The target was the phosphocarrier protein kinase/phosphorylase associated with nitrogen regulation in Enterobacteriaceae, possibly a single domain of it.

Target sequence: MASIYDSLHPAMLRALSMIAQEAEKHGLDLRLCGEMAGDPMCVAILIGLGYRHLSMNGRSVARVKYLLRHIDFEDAQTLARRSLEAQMATEVRHQVAAFMERRGMGGLIRGGL

Starting antibody Fv, with VH and VL each numbered sequentially: VH: DVQLQESGPSLVKPSQTLSLTCSVTGDSVTNYFWSWIRKFPGNRLEYMGYVLNEGDSLYNPSLKSRISITRDTSKNQYYLDLNSVTTEDTATYYCANVGSDYWGQGTLVTVSA VL: DIVLTQSPATLSVTPGNSVSLSCRASQSIYNELHWYQQKSHESPRLLIKFAKTLVSGIPSRFSGSGSGTDFTLSINSVETEDFGMYFCQQGLSAVLTFGGGTKLEIK

The predicted pose of the binder on its target:
Amino acid sequence: MASIYDSLHPAMLRALSMIAQEAEKHGLDLRLCGEMAGDPMCVAILIGLGYRHLSMNGRSVARVKYLLRHIDFEDAQTLARRSLEAQMATEVRHQVAAFMERRGMGGLIRGGL
Amino acid sequence: DVQLQESGPSLVKPSQTLSLTCSVTGDSVTNYFWSWIRKFPGNRLEYMGYVLNEGDSLYNPSLKSRISITRDTSKNQYYLDLNSVTTEDTATYYCANVGSDYWGQGTLVTVSA
Amino acid sequence: DIVLTQSPATLSVTPGNSVSLSCRASQSIYNELHWYQQKSHESPRLLIKFAKTLVSGIPSRFSGSGSGTDFTLSINSVETEDFGMYFCQQGLSAVLTFGGGTKLEIK
């Protein structure tokens, strides 16, 4: 049941990827707001998918801002590409957890759980 | 200064459940993603799985029907349960965070009649 | 799914000489390759992350190189404390995997 509503479900990520590709193709400004945009775990993947304009509540801003300044874009693209191939949301969560921990950014997501 | 310590039995009989505890000191178990890794005789390492929070774990497919990784925030511990063990489960078991910066000392578990 | 093949399985060296240890991935893992040392009766210790980044506190005689499928751990002027097992680990897939290890032993 919890996995049905998980923002990191591969089906959701594939839909977001399609939206990003269509926006780029038509020169449209790509924006995301809501809970995904304020969740550092989701944001790492969103950056890799091409999202640059994120709106979130004030409690999340500092952590997401830090991530945006320090994440390597090519690394984020690799993470996103891998997440689109995943079968389950838990697989994606593991990918992001390992990605963030190894880059010294684990604190951004540990405090959010 | 995060420190990890494994505890549990050193000898388990075939068909029983192997249960190990990792005690975490120096920070809260809720601030980290935690894994179990085992080293077989012959020096092969196997990543067993990881827990994010209650009810959210990912396991190595080779173990998925037999393994459970859980945590207890009130005791600052997380656990491994491996059901229906055989002699092939004889290994040194390590707790570690997902980024693998912190490792326990390891505990040898022998599965023998 | 991603297989890491380490070679050689055993490497004998006289202290003071330099060595290189190889790790080959069955498919591209970009820079998501990490190196660990495990001495007898100790837990593994992370040496190198992301193929090339030396972990804080690890001696500068250790270095890593490579990307994609071919990776190398180099130890310049091996010291007696360096003998033990060395493992590579890929961090790309959700289920992490380790190479089979290289034993570094005194010649």
């Amino acid at each position: 049941m919890a996995s049905i509503y998980d923002s990191l479900h591969p089906a959701m990520l594939r839909a977001l990827s399609m939206i990003a590709q269509e926006a780029e193709k038509h020169g449209l400004d790509l924006r995301l707001c809501g809970e995904m945009a304020g969740d550092p775990m989701c944001v790492a993947i969103l950056i890799g998918l091409g999202y640059r304009h994120l709106s979130m509540n004030g409690r999340s801003v500092a952590r997401v801002k830090y991530l945006l300044r320090h994440i390597d874009f090519e690394d984020a693209q690799t993470l996103a590409r891998r997440s689109l191939e995943a079968q389950m949301a838990t697989e994606v969560r593991h990918q992001v957890a390992a990605f963030m921990e190894r880059r010294g950014m684990g604190g951004l997501i540990r405090g959010g759980l | 200064d995060v420190q990890l310590q494994e505890s549990g039995p050193s000898l388990v009989k075939p068909s029983q459940t192997l249960s190990l505890t990792c005690s975490v000191t120096g920070d809260s178990v809720t601030n980290y993603f935690w894994s179990w890794i085992r080293k077989f005789p012959g020096n092969r390492l196997e990543y067993m799985g990881y827990v994010l929070n209650e009810g959210d774990s990912l396991y190595n497919p080779s173990l998925k029907s037999r393994i459970s990784i859980t945590r207890d925030t009130s005791k600052n511990q997380y656990y491994l349960d491996l059901n229906s063990v055989t002699t092939e489960d004889t290994a040194t078991y390590y707790c570690a965070n997902v980024g693998s910066d912190y490792w326990g000392q390891g505990t040898l578990v022998t599965v023998s009649a | 799914d991603i297989v890491l093949t380490q070679s050689p399985a055993t490497l004998s060296v006289t202290p003071g000489n330099s060595v290189s240890l190889s790790c080959r991935a069955s498919q591209s893992i970009y820079n998501e390759l990490h190196w660990y040392q495990q001495k007898s009766h100790e837990s593994p210790r992370l040496l190198i992350k992301f193929a090339k980044t030396l972990v804080s506190g690890i001696p500068s005689r250790f270095s890593g190189s490579g990307s994609g499928t071919d990776f190398t751990l180099s130890i310049n002027s091996v010291e007696t404390e360096d003998f033990g097992m060395y493992f590579c680990q890929q961090g790309l897939s959700a289920v992490l995997t380790f190479g089979g290890g290289t034993k570094l032993e005194i010649k």

All structures and binding outcomes described here were computed by a model rather than measured.

## Candidate 1: VH Y50R, VL G91L

In the starting design, the first template, VH Y50 lay against target H94, and the backbone of VL G91 hydrogen-bonded to target R102. Mutating them to arginine and leucine was expected to weaken binding greatly. The model could not place this candidate reliably. Arginine may have been unwelcome near the basic target R93, or leucine may have crowded target R102.

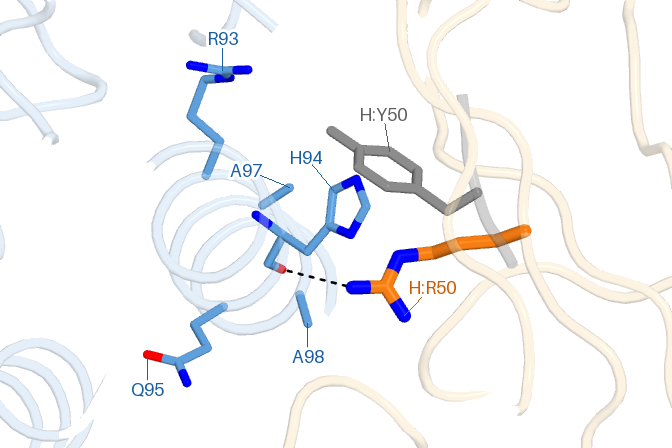
VH Y50R near target R93, H94 and A97, with the old side chain in gray, the new one in orange and target residues in blue. Throughout, dashed lines are the polar contacts of just the one model drawn; the description keeps to bonds found in a majority of the models.

## Candidate 2: VH F33L, VL N31R

VH F33 rested on target A97, E101, I109 and R110, while VL N31 only grazed target D75. The two mutations likely made the antibody a much tighter binder, and it became the template.

VH L33 kept the contacts with target A97 and E101 and added a backbone hydrogen bond to the latter. VL R31 formed salt bridges with target D72 and D75, although VL G91 lost its bond. A positive charge at this acidic patch and a closer backbone approach could both have helped.

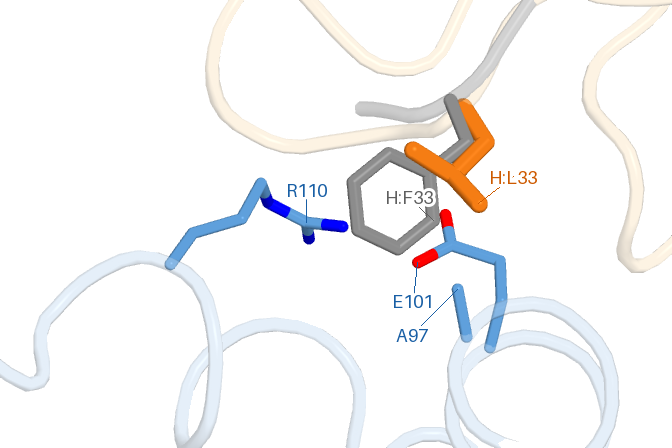
VH F33L with target A97, E101 and R110, the old binder superposed on the new pose.

## Candidate 3: VH Y32H, VL Q89H

VH Y32 had marginal contact with target E101 and R110, as did VL Q89 with target R102. Placing histidine at both positions left predicted binding about the same, and the template was kept.

VH H32 hydrogen-bonded to target E101, and VL H89 and H34 to target R102. These bonds may have only repaid the cost of taking polar groups out of water.

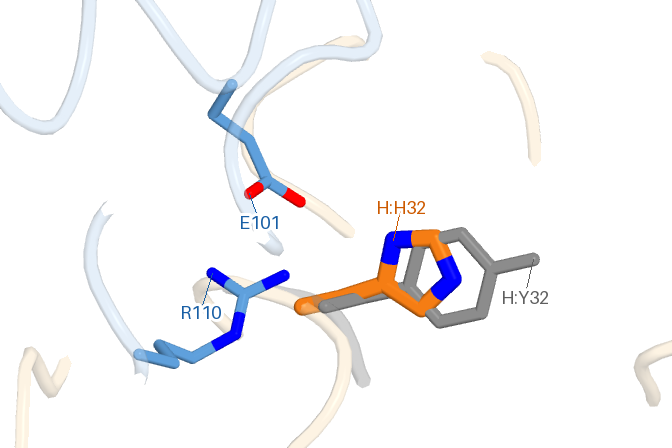
VH Y32H beside target E101 and R110.

## Candidate 4: VH L33E, VH G99T, VL R31S

VH L33 sat on target A97 and E101, VH G99 brushed target E101 and R102, and VL R31 paired with target D72 and D75. The three mutations were expected to weaken binding severely, and were discarded.

No dependable complex emerged. Plausibly, glutamate was repelled by target E101, threonine crowded a position that had held no side chain, or serine could not replace the salt bridges.

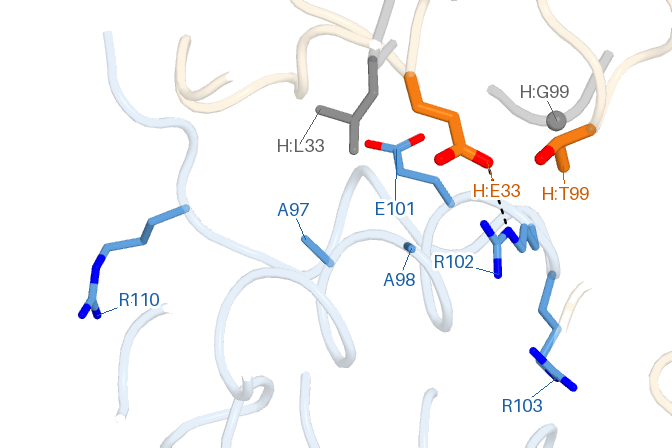
VH L33E and G99T near target A97, E101 and R102.

## Candidate 5: VH L58Q, VL R31L, VL F50L

VH L58 touched target H94, VL R31 bridged target D72 and D75, and VL F50 lay against target R102 and R103. This combination likely made a much looser binder than the template.

VH Q58 still met target H94, but VL L31 made no lasting contact and VL L50 reached only target R103. Losing both a complementary charge and an aromatic face for the arginines could explain the decline.

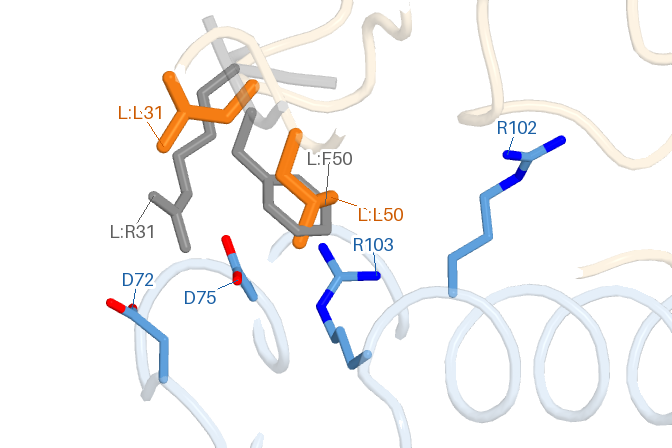
VL F50L and R31L with target D72, D75, R102 and R103.

## Candidate 6: VH L58A, VL Q27E

VH L58 leaned on target H94, whereas VL Q27 had no regular partner. The mutations strengthened predicted binding, and both were carried into a new template.

VH A58 still touched target H94, and VL E27 formed a salt bridge with target R82, while VH D56 lost one with target R93. The gain may have come from the new charge pair, extra room around the histidine, or both.

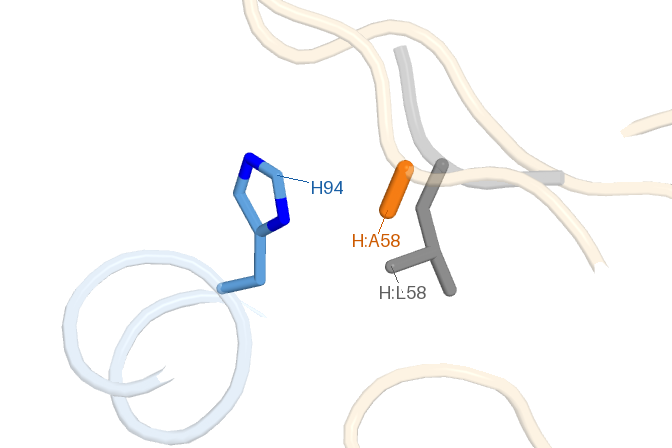
VH L58A next to target H94.

## Candidate 7: VH D56I, VL L96G

VH D56 hydrogen-bonded to target H94, and VL L96 lay at the fringe of target R102. Changing them to isoleucine and glycine was expected to weaken binding, so the template stood.

Both new residues made only faint contact. Isoleucine could not supply the side-chain hydrogen bond, and glycine may have left a gap or loosened its loop. A new bond from the VH S57 backbone to target H94 apparently did not compensate.

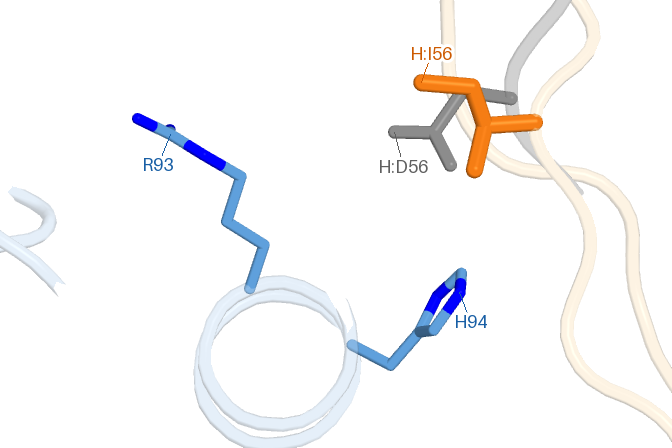
VH D56I near target R93 and H94.

## Candidate 8: VH L33I, VH S57D

VH L33 contacted target A97 and E101, with a backbone bond to the latter, and VH S57 skimmed target H94. The pair likely made a looser binder and was not retained.

VH I33 preserved the leucine's contacts, the VH D57 backbone bonded to target H94, and VH D56 regained its salt bridge with target R93. The contacts did not explain the decline.

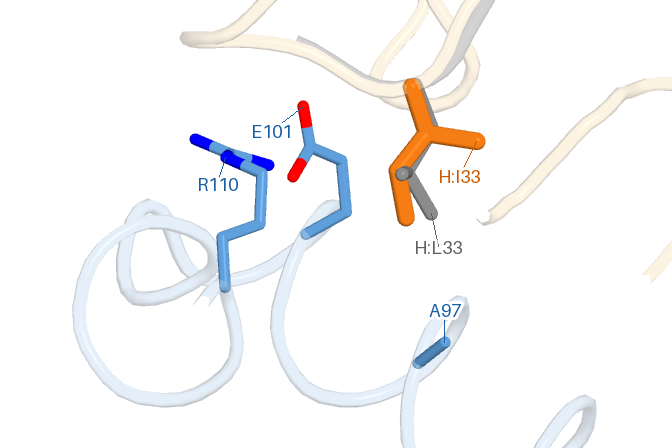
VH L33I with target A97, E101 and R110.

## Candidate 9: VH V98R, VL Y30L

VH V98 packed against target A98 and E101 and bonded to target R102 through its backbone. VL Y30 covered target T78 and R81, hydrogen-bonding to the arginine. Together the mutations weakened predicted binding.

VH R98 touched only target A98, forming no salt bridge with the nearby glutamate, and VL L30 touched only target T78. Valine and tyrosine probably matched these surfaces more fully, and both stayed in the template.

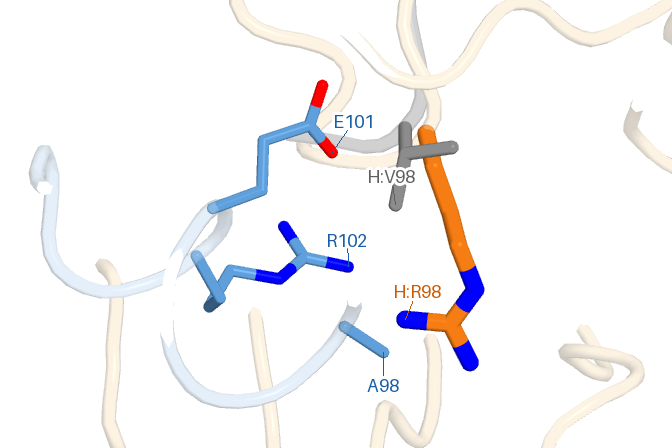
VH V98R among target A98, E101 and R102.

## Candidate 10: VH Y32D, VL R31S

VH Y32 lay at the edge of target E101 and R110, while VL R31 paired with target D75 despite the like charge of target R103. These mutations were expected to weaken binding sharply, and were dropped.

VH D32 put a negative charge beside target E101, and neighboring VH L33 lost its backbone bond to that residue. VL S31 found no stable partner. The candidate seemed to have added a repulsion while removing an attraction.

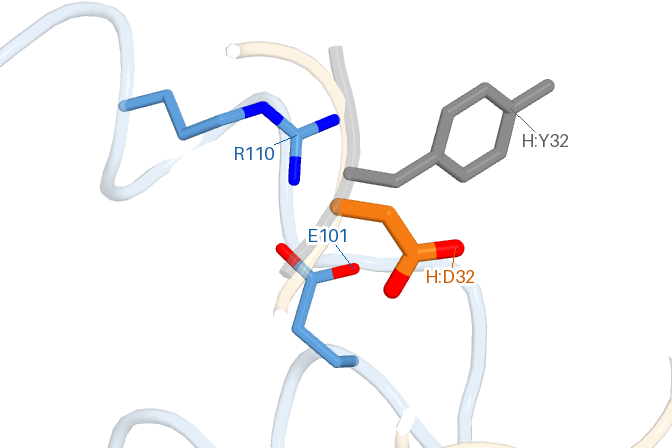
VH Y32D near target E101 and R110.

## Candidate 11: VH G99S, VL L92Y, VL S93D

VH G99 made scant contact with target E101. VL L92 rested on target R82, which VL S93 just reached. The three mutations likely made a tighter binder, which took over as the template.

VH S99 hydrogen-bonded to the backbone of target E101, and VL Y92 spanned target T78 and R82. VL D93 formed a salt bridge with target R82, while VL E27 lost that partner and lay near the like-charged target E85. Each mutation added a contact, so any could have contributed.

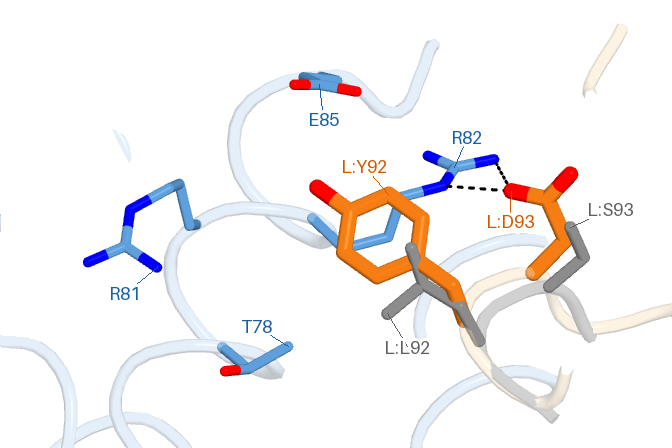
VL L92Y and S93D with target T78, R81, R82 and E85.

## Candidate 12: VH A58Y, VL Q89R

VH A58 touched target H94, and VL Q89 by now hydrogen-bonded to target R102. The mutations weakened predicted binding, leaving the template in place.

VH Y58 still met target H94, but VL R89 had no persistent contact, and VH L33 lost its hold on target A97 and its backbone bond. Arginine was probably a poor partner for another arginine, and the bulky tyrosine may have shifted VH.

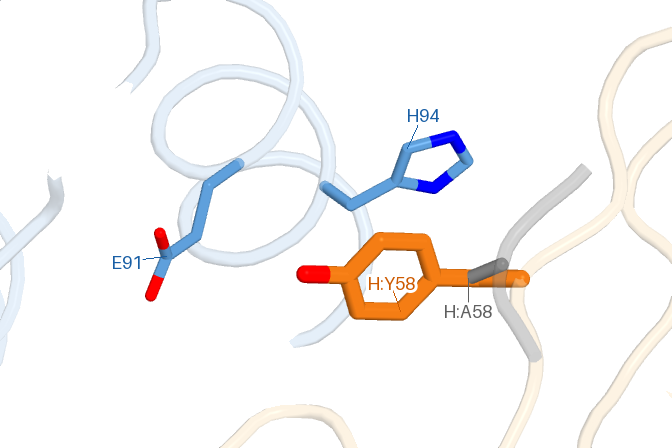
VH A58Y beside target E91 and H94.

## Candidate 13: VH A58I, VH S99V

VH A58 abutted target H94, and VH S99 bonded to the backbone of target E101. Introducing isoleucine and valine was expected to weaken binding considerably, and neither was kept.

VH I58 stayed on target H94, and VH V99 pressed against target E101 and R102. The serine's bond vanished, as did the backbone bonds of VH L33 and V98. A branched side chain at VH 99 may have pushed the loops off the helix, consistent with the threonine in candidate 4.

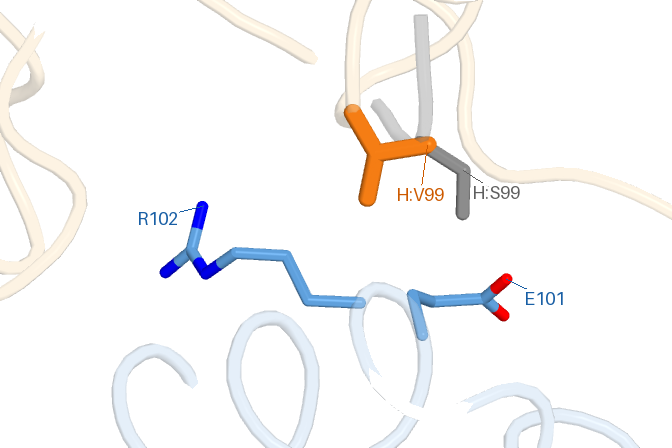
VH S99V against target E101 and R102.

## Candidate 14: VH D56N, VL Y30E, VL R31K

VH D56 bonded to target H94, VL Y30 lay over target T78 and R81, and VL R31 engaged target D72 and D75. The mutations likely made a looser binder than the template.

VH N56 kept the hydrogen bond, and VL E30 bonded to target T78 and paired with target R81. VL K31, however, paired only with target D75 and sat near target R103, while VL H34 and L96 let go of target R102. These losses perhaps outweighed the new salt bridge.

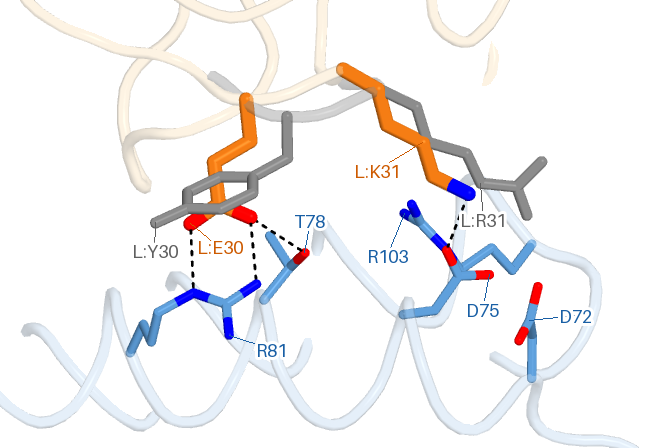
VL Y30E and R31K with target D72, D75, T78, R81 and R103.

## Candidate 15: VH A58Q, VL F50E, VL Q89Y

VH A58 contacted target H94, VL F50 lay against target R102 and R103, and VL Q89 bonded to target R102. Replacing all three greatly weakened predicted binding, and the template remained.

VH Q58 gained a hydrogen bond to target H94 and VL E50 a salt bridge with target R103. Yet target R102 lost the aromatic ring and its bonds to VL Q89, VL H34 and VH V98. Enclosing this arginine seemed to matter more than pairing its neighbor.

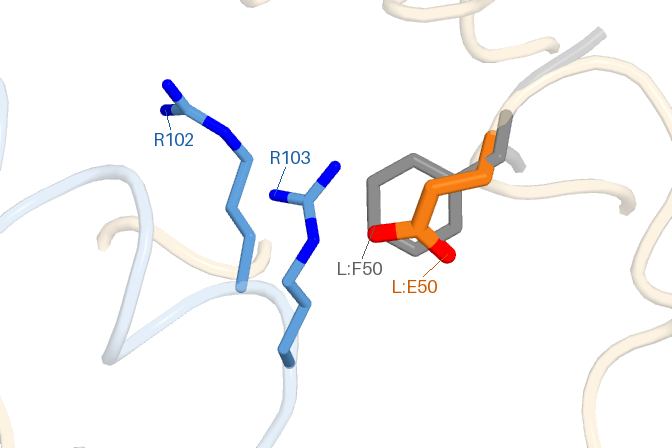
VL F50E beside target R102 and R103.

## Candidate 16: VH L52S, VH D56Y, VH A58T

VH L52 covered target H94 and A97, and VH D56 and A58 also met the histidine, by hydrogen bonding and packing respectively. The mutations were expected to weaken binding markedly, and were set aside.

VH Y56 packed against target H94 and VH T58 bonded to it, but VH S52 lost contact, and VL A94 left target H94 and Q95. Removing the leucine while enlarging the other two residues probably spoiled the fit around the histidine.

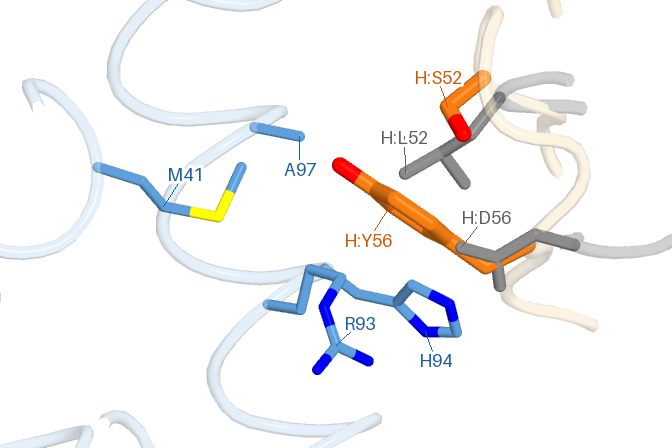
VH D56Y and L52S near target R93, H94 and A97.

## Candidate 17: VH L33M, VL Y92Q, VL D93E

VH L33 sat on target A97 and E101, VL Y92 spanned target T78 and R82, and VL D93 paired with target R82. These mutations likely made a looser binder and were not adopted.

VH M33 additionally reached target A98, and VL E93 kept the salt bridge, but VL Q92 missed target T78. VL Y30 lost target R81, and VL R31 lost target D72. Without the ring at VL 92, the light chain may have settled less favorably.

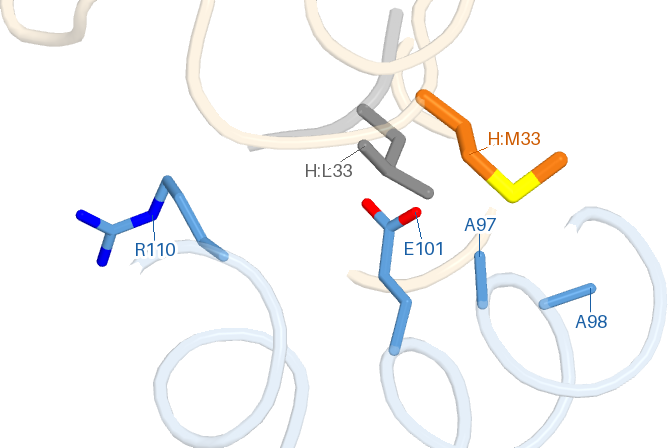
VH L33M with target A97, A98 and E101.

## Candidate 18: VH Y32H, VH A58L, VH V98T

VH Y32 grazed target E101 and R110, and VH A58 touched target H94. VH V98 packed against target E101 and R102, with a backbone bond to the latter. The mutations weakened predicted binding.

VH H32 bonded to target E101 and VH L58 met target H94, but VH T98 kept only slight contact. Since VH Y32H had been tolerated in candidate 3, the polar threonine or the restored leucine seemed the likelier cause.

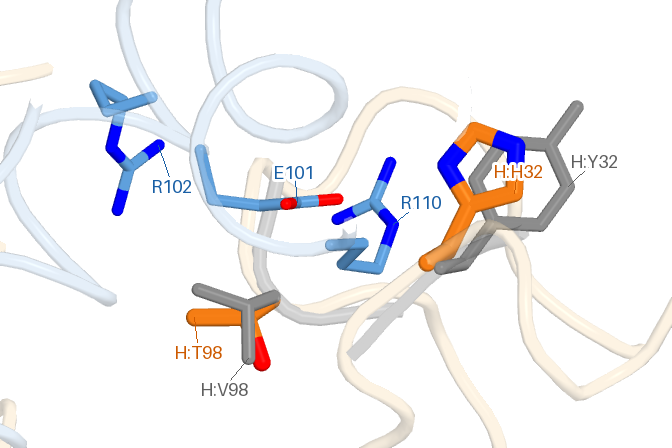
VH V98T and Y32H near target E101, R102 and R110.

## The final design

Candidate 11 was the best overall, carrying VH F33L, L58A and G99S with VL Q27E, N31R, L92Y and S93D. Its interface was modelled with confidence, and its predicted binding was far stronger than that of the starting design.

Final sequence: VH: DVQLQESGPSLVKPSQTLSLTCSVTGDSVTNYLWSWIRKFPGNRLEYMGYVLNEGDSAYNPSLKSRISITRDTSKNQYYLDLNSVTTEDTATYYCANVSSDYWGQGTLVTVSA VL: DIVLTQSPATLSVTPGNSVSLSCRASESIYRELHWYQQKSHESPRLLIKFAKTLVSGIPSRFSGSGSGTDFTLSINSVETEDFGMYFCQQGYDAVLTFGGGTKLEIK

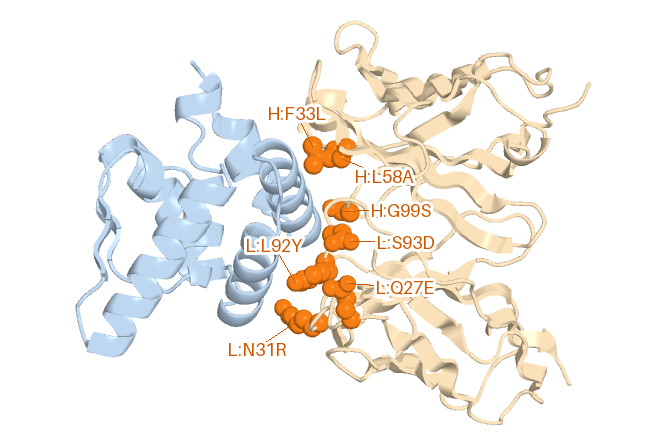
The final complex, with the target in pale blue, the binder in pale orange and side chains that differ from the start as orange spheres.

## What the predictions favored

Because mutations always came in groups, each preference is an inference. The predictions favored a close fit around target E101 and R102, with leucine at VH 33, valine at VH 98 and a small serine at VH 99, each hydrogen-bonded to this stretch. The aromatic VL F50, the nonpolar VL L96 and the hydrogen-bonding VL H34, Y36 and Q89 surrounded target R102.

Around target H94, they favored leucine at VH 52, hydrogen-bonding residues at VH 50 and 56, and alanine at VH 58. Along the other helix, they favored arginine at VL 31 for target D72 and D75, tyrosines at VL 30 and 92 over target T78, R81 and R82, and aspartate at VL 93 for target R82.

The predictions argued against acids at VH 32 or 33, branched side chains at VH 99, bulk at VH 58, arginine at VH 50, VH 98 or VL 89, and loss of the charge at VL 31. Candidates that traded a VL aromatic ring for a salt bridge also fared worse in the model, suggesting that new polar contacts helped only where the surrounding fit was preserved.